# Tuning a minibinder against TRAF3-interacting protein 1

The starting design is a 70-residue minibinder that rests its third and fourth helices against TRAF3-interacting protein 1 from Neoptera.

Target sequence: MTDEVRPEVIKKTQDLLGKYFKKPPLTEKLLRKPPFRFLHDIITAIIKETGFLKGLFTDEELNSDNIKDKEGKLAFLTKLIDVVKLISGANLTVRASKIVSGQEPTKTNELLQAIGKALDKK

Starting binder: MSREERIREARRRMERFYSPEEIEELFREAGMEDLAEQIFLQFSSSEEIDENLRRLGRLLLRWIRERRRQ

Folding the sequences together gives this model.
Amino acid sequence: MTDEVRPEVIKKTQDLLGKYFKKPPLTEKLLRKPPFRFLHDIITAIIKETGFLKGLFTDEELNSDNIKDKEGKLAFLTKLIDVVKLISGANLTVRASKIVSGQEPTKTNELLQAIGKALDKK
Amino acid sequence: MSREERIREARRRMERFYSPEEIEELFREAGMEDLAEQIFLQFSSSEEIDENLRRLGRLLLRWIRERRRQ
């Protein structure tokens, strides 16, 4: 129940973000249980294609080969979540630890949706 | 209001909360201008803009200082 993402949530994420980049593809499989590498690729693509969040991460942080352990993934995600909450005004409840463990994917989709909504306001 | 005007205004408002040294620290960061502009695009009331610029500054200063410890 709590680990299942409803189809309408997946579609909303695809609609809100898919227009900003071609890769990574926002497949239903990946959005149902987003791995860290997928999320990192999304953020890198958004920075490259739009400039949004540029400068928030160092070049080292934007190279996924430099983020292999749990601590590094948590640090990246915590920074992302904190900034998105602030600049989007969204009342997000997602936690970095749940993302890393692949839990609560609906909340991870809500984070992605908040990014898309903030981009739309530009 | 243009992007340049929003950034100039964000800096002016943040001077109420941060020292000149802190303002220079913040605006050296490549992403500060974009994030400050987003606050103006997301919020419309003066009070909301001020509060979120204050919070943005605190968040970024924490990260800048944490990076320097490495």

On binder helix 3, L35, Q38, I39 and Q42 gather around target I87. On helix 4, R55, L56, L59 and W63 follow the target helix from L86 back to K79. All structures and outcomes here are predictions from models, with no experimental test behind them.

Each mutant is made from, and compared with, the best design so far. Residues belong to the binder unless marked as the target's.

## Q42K+W63E

Q42 touches target I87 and hydrogen-bonds to target K121 and the S88 backbone, while W63 covers target L56, K79 and V83. What happens when both become charged?

Result: Computed binding goes down. E63 forms a salt bridge with target K79 but loses its other contacts, and K42 sits near target K121. Repulsion between these lysines may contribute.

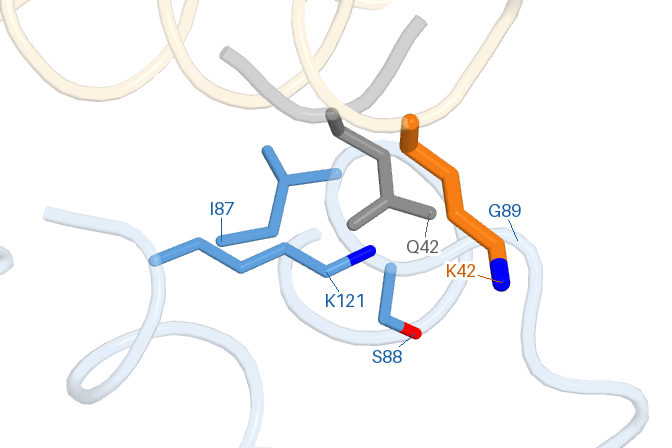
Q42K near target I87, S88, G89 and K121, with the old side chain gray, the new one orange and target residues blue. Here and below, any dashes link polar atoms that lie close in one sampled model; the text follows the consensus of the predictions, so the two can differ.

## Q38M+L56F

Q38 touches target F52 and I87 and hydrogen-bonds to the target A118 backbone; L56 meets target L86. How do methionine and phenylalanine compare?

Result: Computed binding falls sharply, and no reliable pose emerges. Methionine cannot replace the amide's hydrogen bond, and phenylalanine may crowd the interface. Either could be responsible.

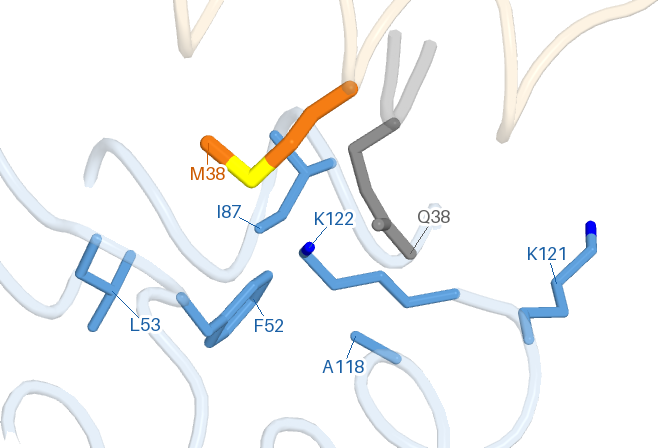
Q38M among target F52, I87 and A118.

## L35N

L35, on helix 3, lies against target I87. What does a polar amide do here?

Result: The substitution is computed to be strongly unfavorable, leaving the binder's placement uncertain. Asparagine probably pays to shed water beside a hydrophobic side chain that offers no hydrogen bond in return.

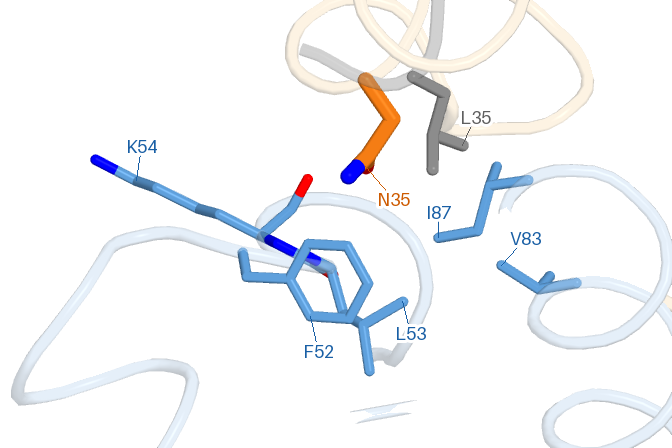
L35N beside target F52, V83 and I87.

## R55K

R55, on helix 4, leans on target L86. Does the choice of positive side chain matter?

Result: Computed binding is essentially unchanged, so R55 stays. Lysine also touches target L86, suggesting that either hydrocarbon stem can supply the contact.

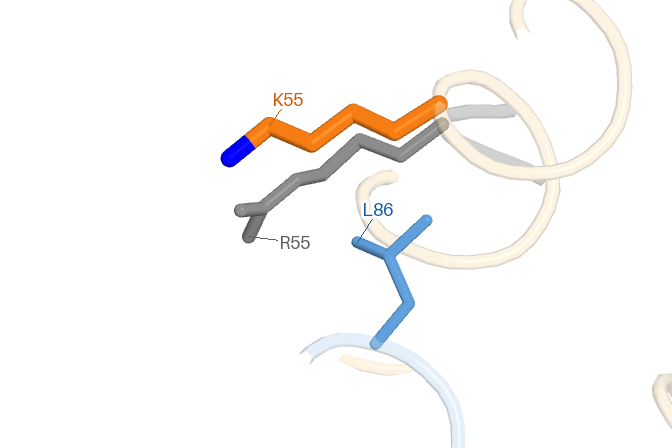
R55K next to target L86.

## G31N+R55I

Loop residue G31 shares a backbone hydrogen bond with target K54, and R55 contacts target L86. What follows from asparagine and isoleucine?

Result: The pair lowers computed binding. I55 still meets target L86, while N31 touches target K54 and G55 without the backbone bond. The loop may benefit from glycine's flexibility, although the two effects cannot be separated.

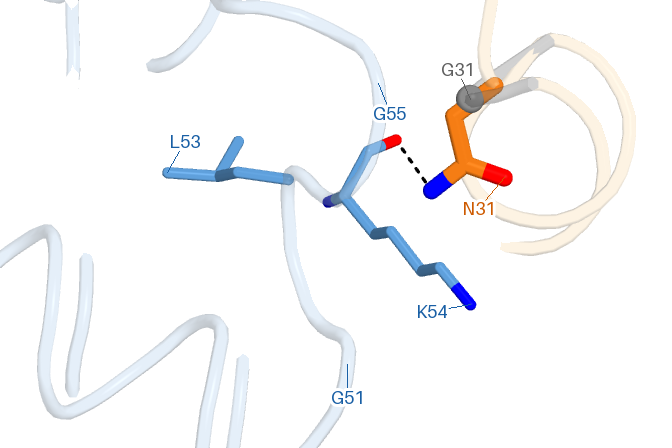
G31N alongside target G51, L53, K54 and G55.

## Q42R+R62T

Q42 hydrogen-bonds to target S88 and K121, whereas R62 on helix 4 only grazes target D82. How does this pair fare?

Result: It is computed to be unfavorable. R42 keeps the bond to the target S88 backbone but brings positive charge near target K121, and T62 makes no lasting contact. As with K42, repulsion is plausible.

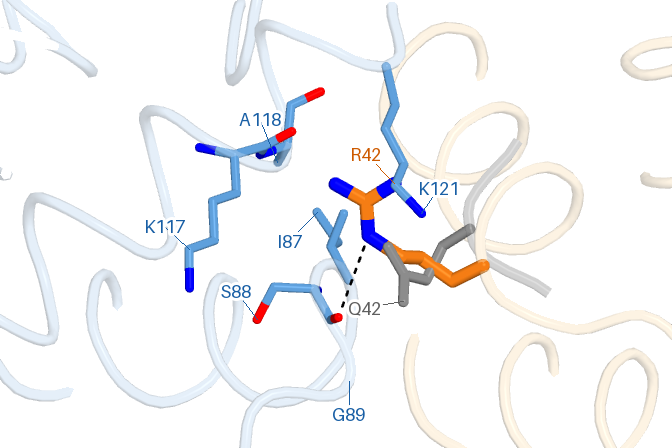
Q42R near target I87, S88 and K121.

## L35K

L35 contacts target I87. Can lysine, with its long stem and charged tip, take that place?

Result: Computed binding goes far down, with no dependable pose. Together with L35N, this suggests that the position needs a hydrophobic side chain.

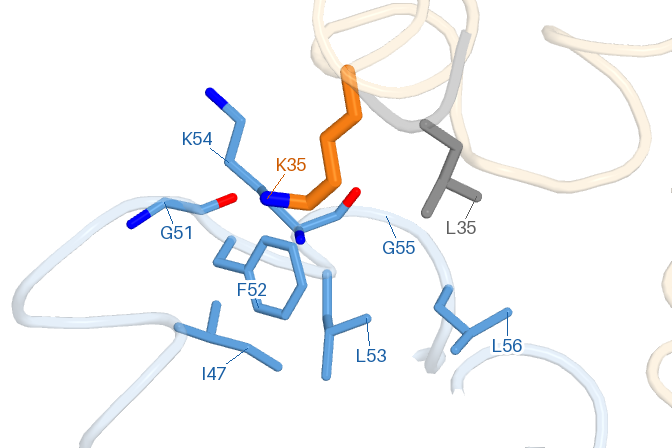
L35K overlaid on the earlier design's pose, near target F52, L53 and K54.

## Q42N

Q42 reaches target I87, the S88 backbone and K121. What if its amide sits on a stem one carbon shorter?

Result: Computed binding goes up, and Q42N is carried forward. N42 retains the hydrogen bond to target K121 and switches its backbone partner to target I87. Elsewhere, D34 gains a salt bridge to target K122 and L35 reaches target V83. The shorter neutral residue may let helix 3 settle more snugly.

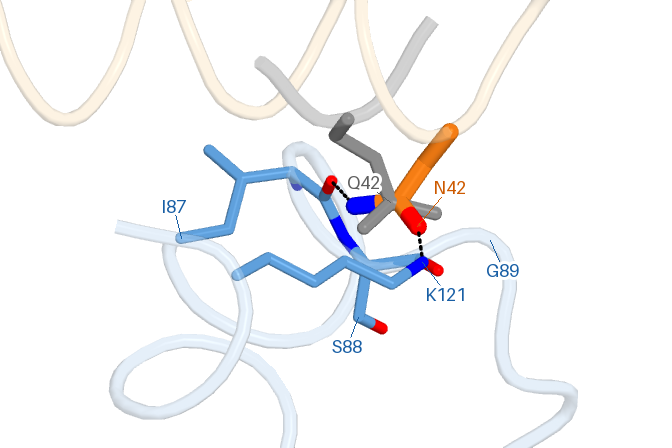
Q42N with target I87, S88, G89 and K121.

## G31W+D34H

G31 bonds to the target K54 backbone, while D34 on helix 3 touches target F52 and pairs with target K122. What do two aromatic rings bring?

Result: The mutant is computed to be highly unfavorable. W31 spreads over target L53, K54 and G55, and H34 hydrogen-bonds to the target A118 backbone. Losing the salt bridge or straining the loop may outweigh these added contacts.

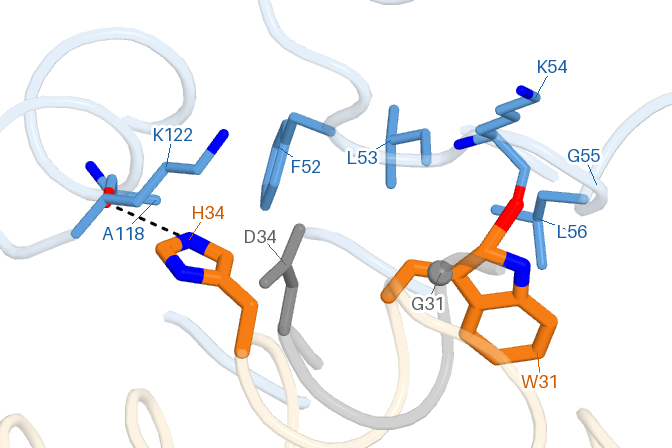
G31W+D34H around target F52, K54, A118 and K122.

## D34L+N52V

D34 pairs with target K122, and N52 on helix 4 brushes target L86. How do hydrophobic replacements perform?

Result: Computed binding drops. V52 rests on target L86, but L34 leaves target F52 and K122 for K54. The missing salt bridge is again a possible cause.

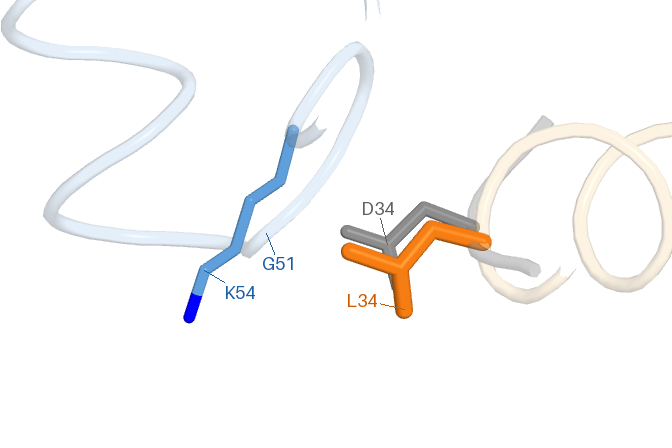
D34L near target G51 and K54, with the old binder overlaid on the new pose.

## D34E+W63I

D34 contacts target F52 and K122; W63 spans target L56, K79 and V83. What comes of a longer acid and a smaller hydrophobic residue?

Result: The combination is computed to be favorable, and both substitutions join Q42N. E34 preserves the salt bridge, while I63 touches only target K79. The reduced contacts do not explain the gain, but tryptophan appears dispensable.

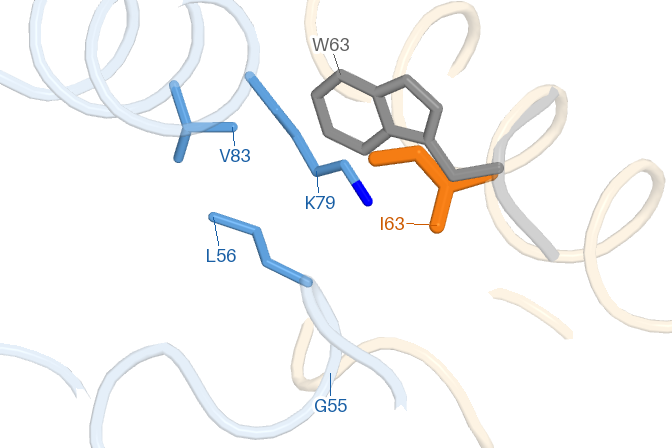
W63I facing target G55, L56, K79 and V83.

## R55V+L59Q

Along helix 4, R55 meets target L86 and L59 sits on target D82 and V83. What do valine and glutamine change?

Result: Computed binding declines steeply. V55 maintains its contact, but Q59 only skims target D82 and L86. Lost hydrophobic cover over target V83 is a likely factor, and valine's poor fit in helices could add to it.

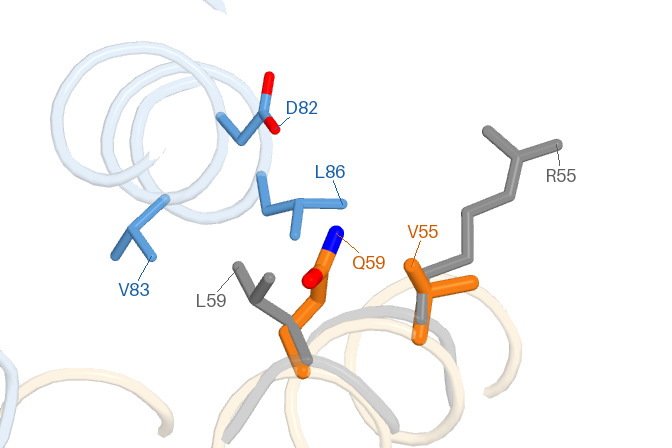
R55V+L59Q opposite target D82, V83 and L86.

## F43L+L56S

Loop residue F43 lies on target G89, and L56 on target L86. What is the effect of shrinking both?

Result: Computed binding is much lower. Both new residues make only glancing contact, Q38 loses its bond to target A118, and I39 leaves target I87. Reduced nonpolar bulk may loosen the wider interface.

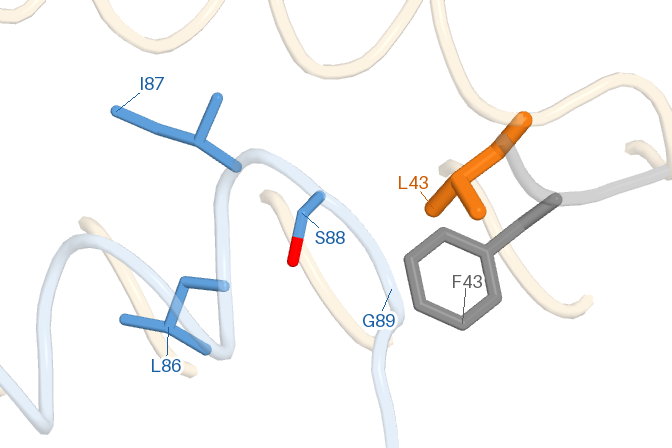
F43L by target L86, I87, S88 and G89.

## Q38M+L56Y

Q38 now touches target I87 and A118, bonding to the latter's backbone, and L56 meets target L86. How does methionine fare when paired with tyrosine?

Result: This mutant is computed to be very unfavorable and cannot be placed reliably. As with Q38M+L56F, the cause could be the missing amide, the bulky ring or both.

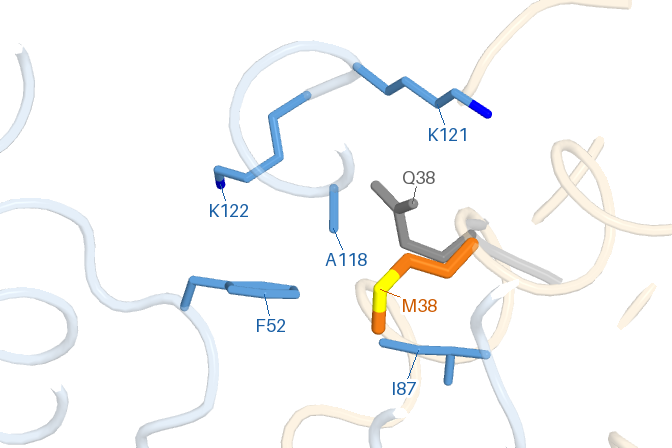
Q38M overlaid on the earlier design's pose, near target F52, I87 and A118.

## E51R+N52R

On helix 4, E51 has no persistent target contact and N52 scarcely reaches target L86. What do two arginines do?

Result: Computed binding rises, and both are kept. R52 hydrogen-bonds to the backbone of target K85 and L86, where carbonyls near the helix end plausibly suit a long hydrogen-bond donor. R51 finds no steady partner, though it may contribute indirectly.

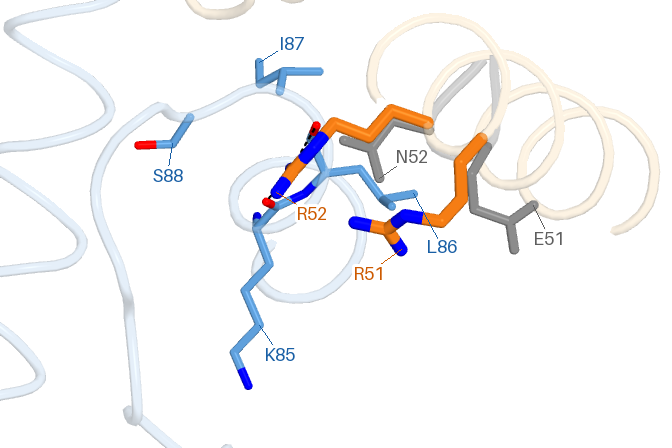
E51R+N52R near target K85, L86, I87 and S88.

## E29H+R52Y

E29 on helix 2 grazes target G55, while R52 bonds to the backbone of target K85 and L86. How do histidine and tyrosine compare?

Result: Computed binding goes down by a wide margin. H29 gains a hydrogen bond to the target G55 backbone, but Y52 merely rests on target L86. Losing arginine's backbone bonds may cost more than histidine adds.

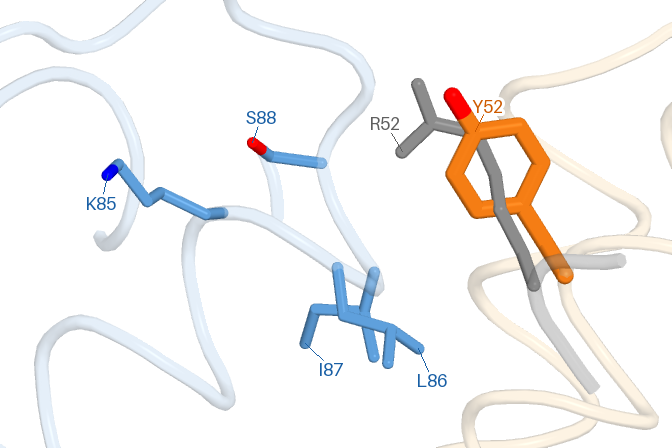
R52Y beside target K85, L86, I87 and S88.

## D34E+Q42N+E51R+N52R+W63I

The best design overall carries these five substitutions. Its computed binding is far above that of the starting design, and its interface is predicted with confidence.

Final binder: MSREERIREARRRMERFYSPEEIEELFREAGMEELAEQIFLNFSSSEEIDRRLRRLGRLLLRIIRERRRQ

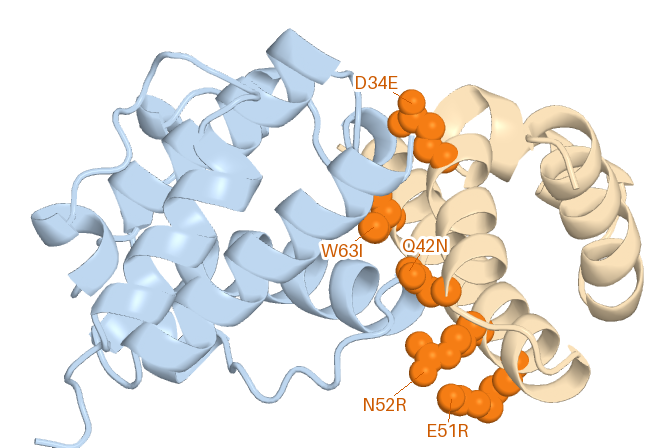
The final complex, with the target pale blue, the binder pale orange and side chains that differ from the start as orange spheres.

## What this target wants from a binder

The predictions favor a hydrophobic center over target F52, V83, L86 and I87, supplied by binder L35, I39, L56 and L59, with F43 on the neighboring target loop. The evidence is clearest for L35, which is tested alone.

Around that center, they favor hydrogen bonds to the target backbone: Q38 to target A118, the short neutral N42 to target I87, and R52 to target K85 and L86. The better designs also keep glycine at binder position 31 and an acid at 34, although the salt bridge to target K122 is not among the final design's main contacts. Position 55 accepts arginine or lysine, and 63 accepts isoleucine alongside E34.

The predictions argue against polar or charged residues at binder position 35. Less certainly, since these substitutions come in pairs, they disfavor positive charge at 42, methionine at 38, serine or aromatic rings at 56, glutamine at 59 and tyrosine at 52.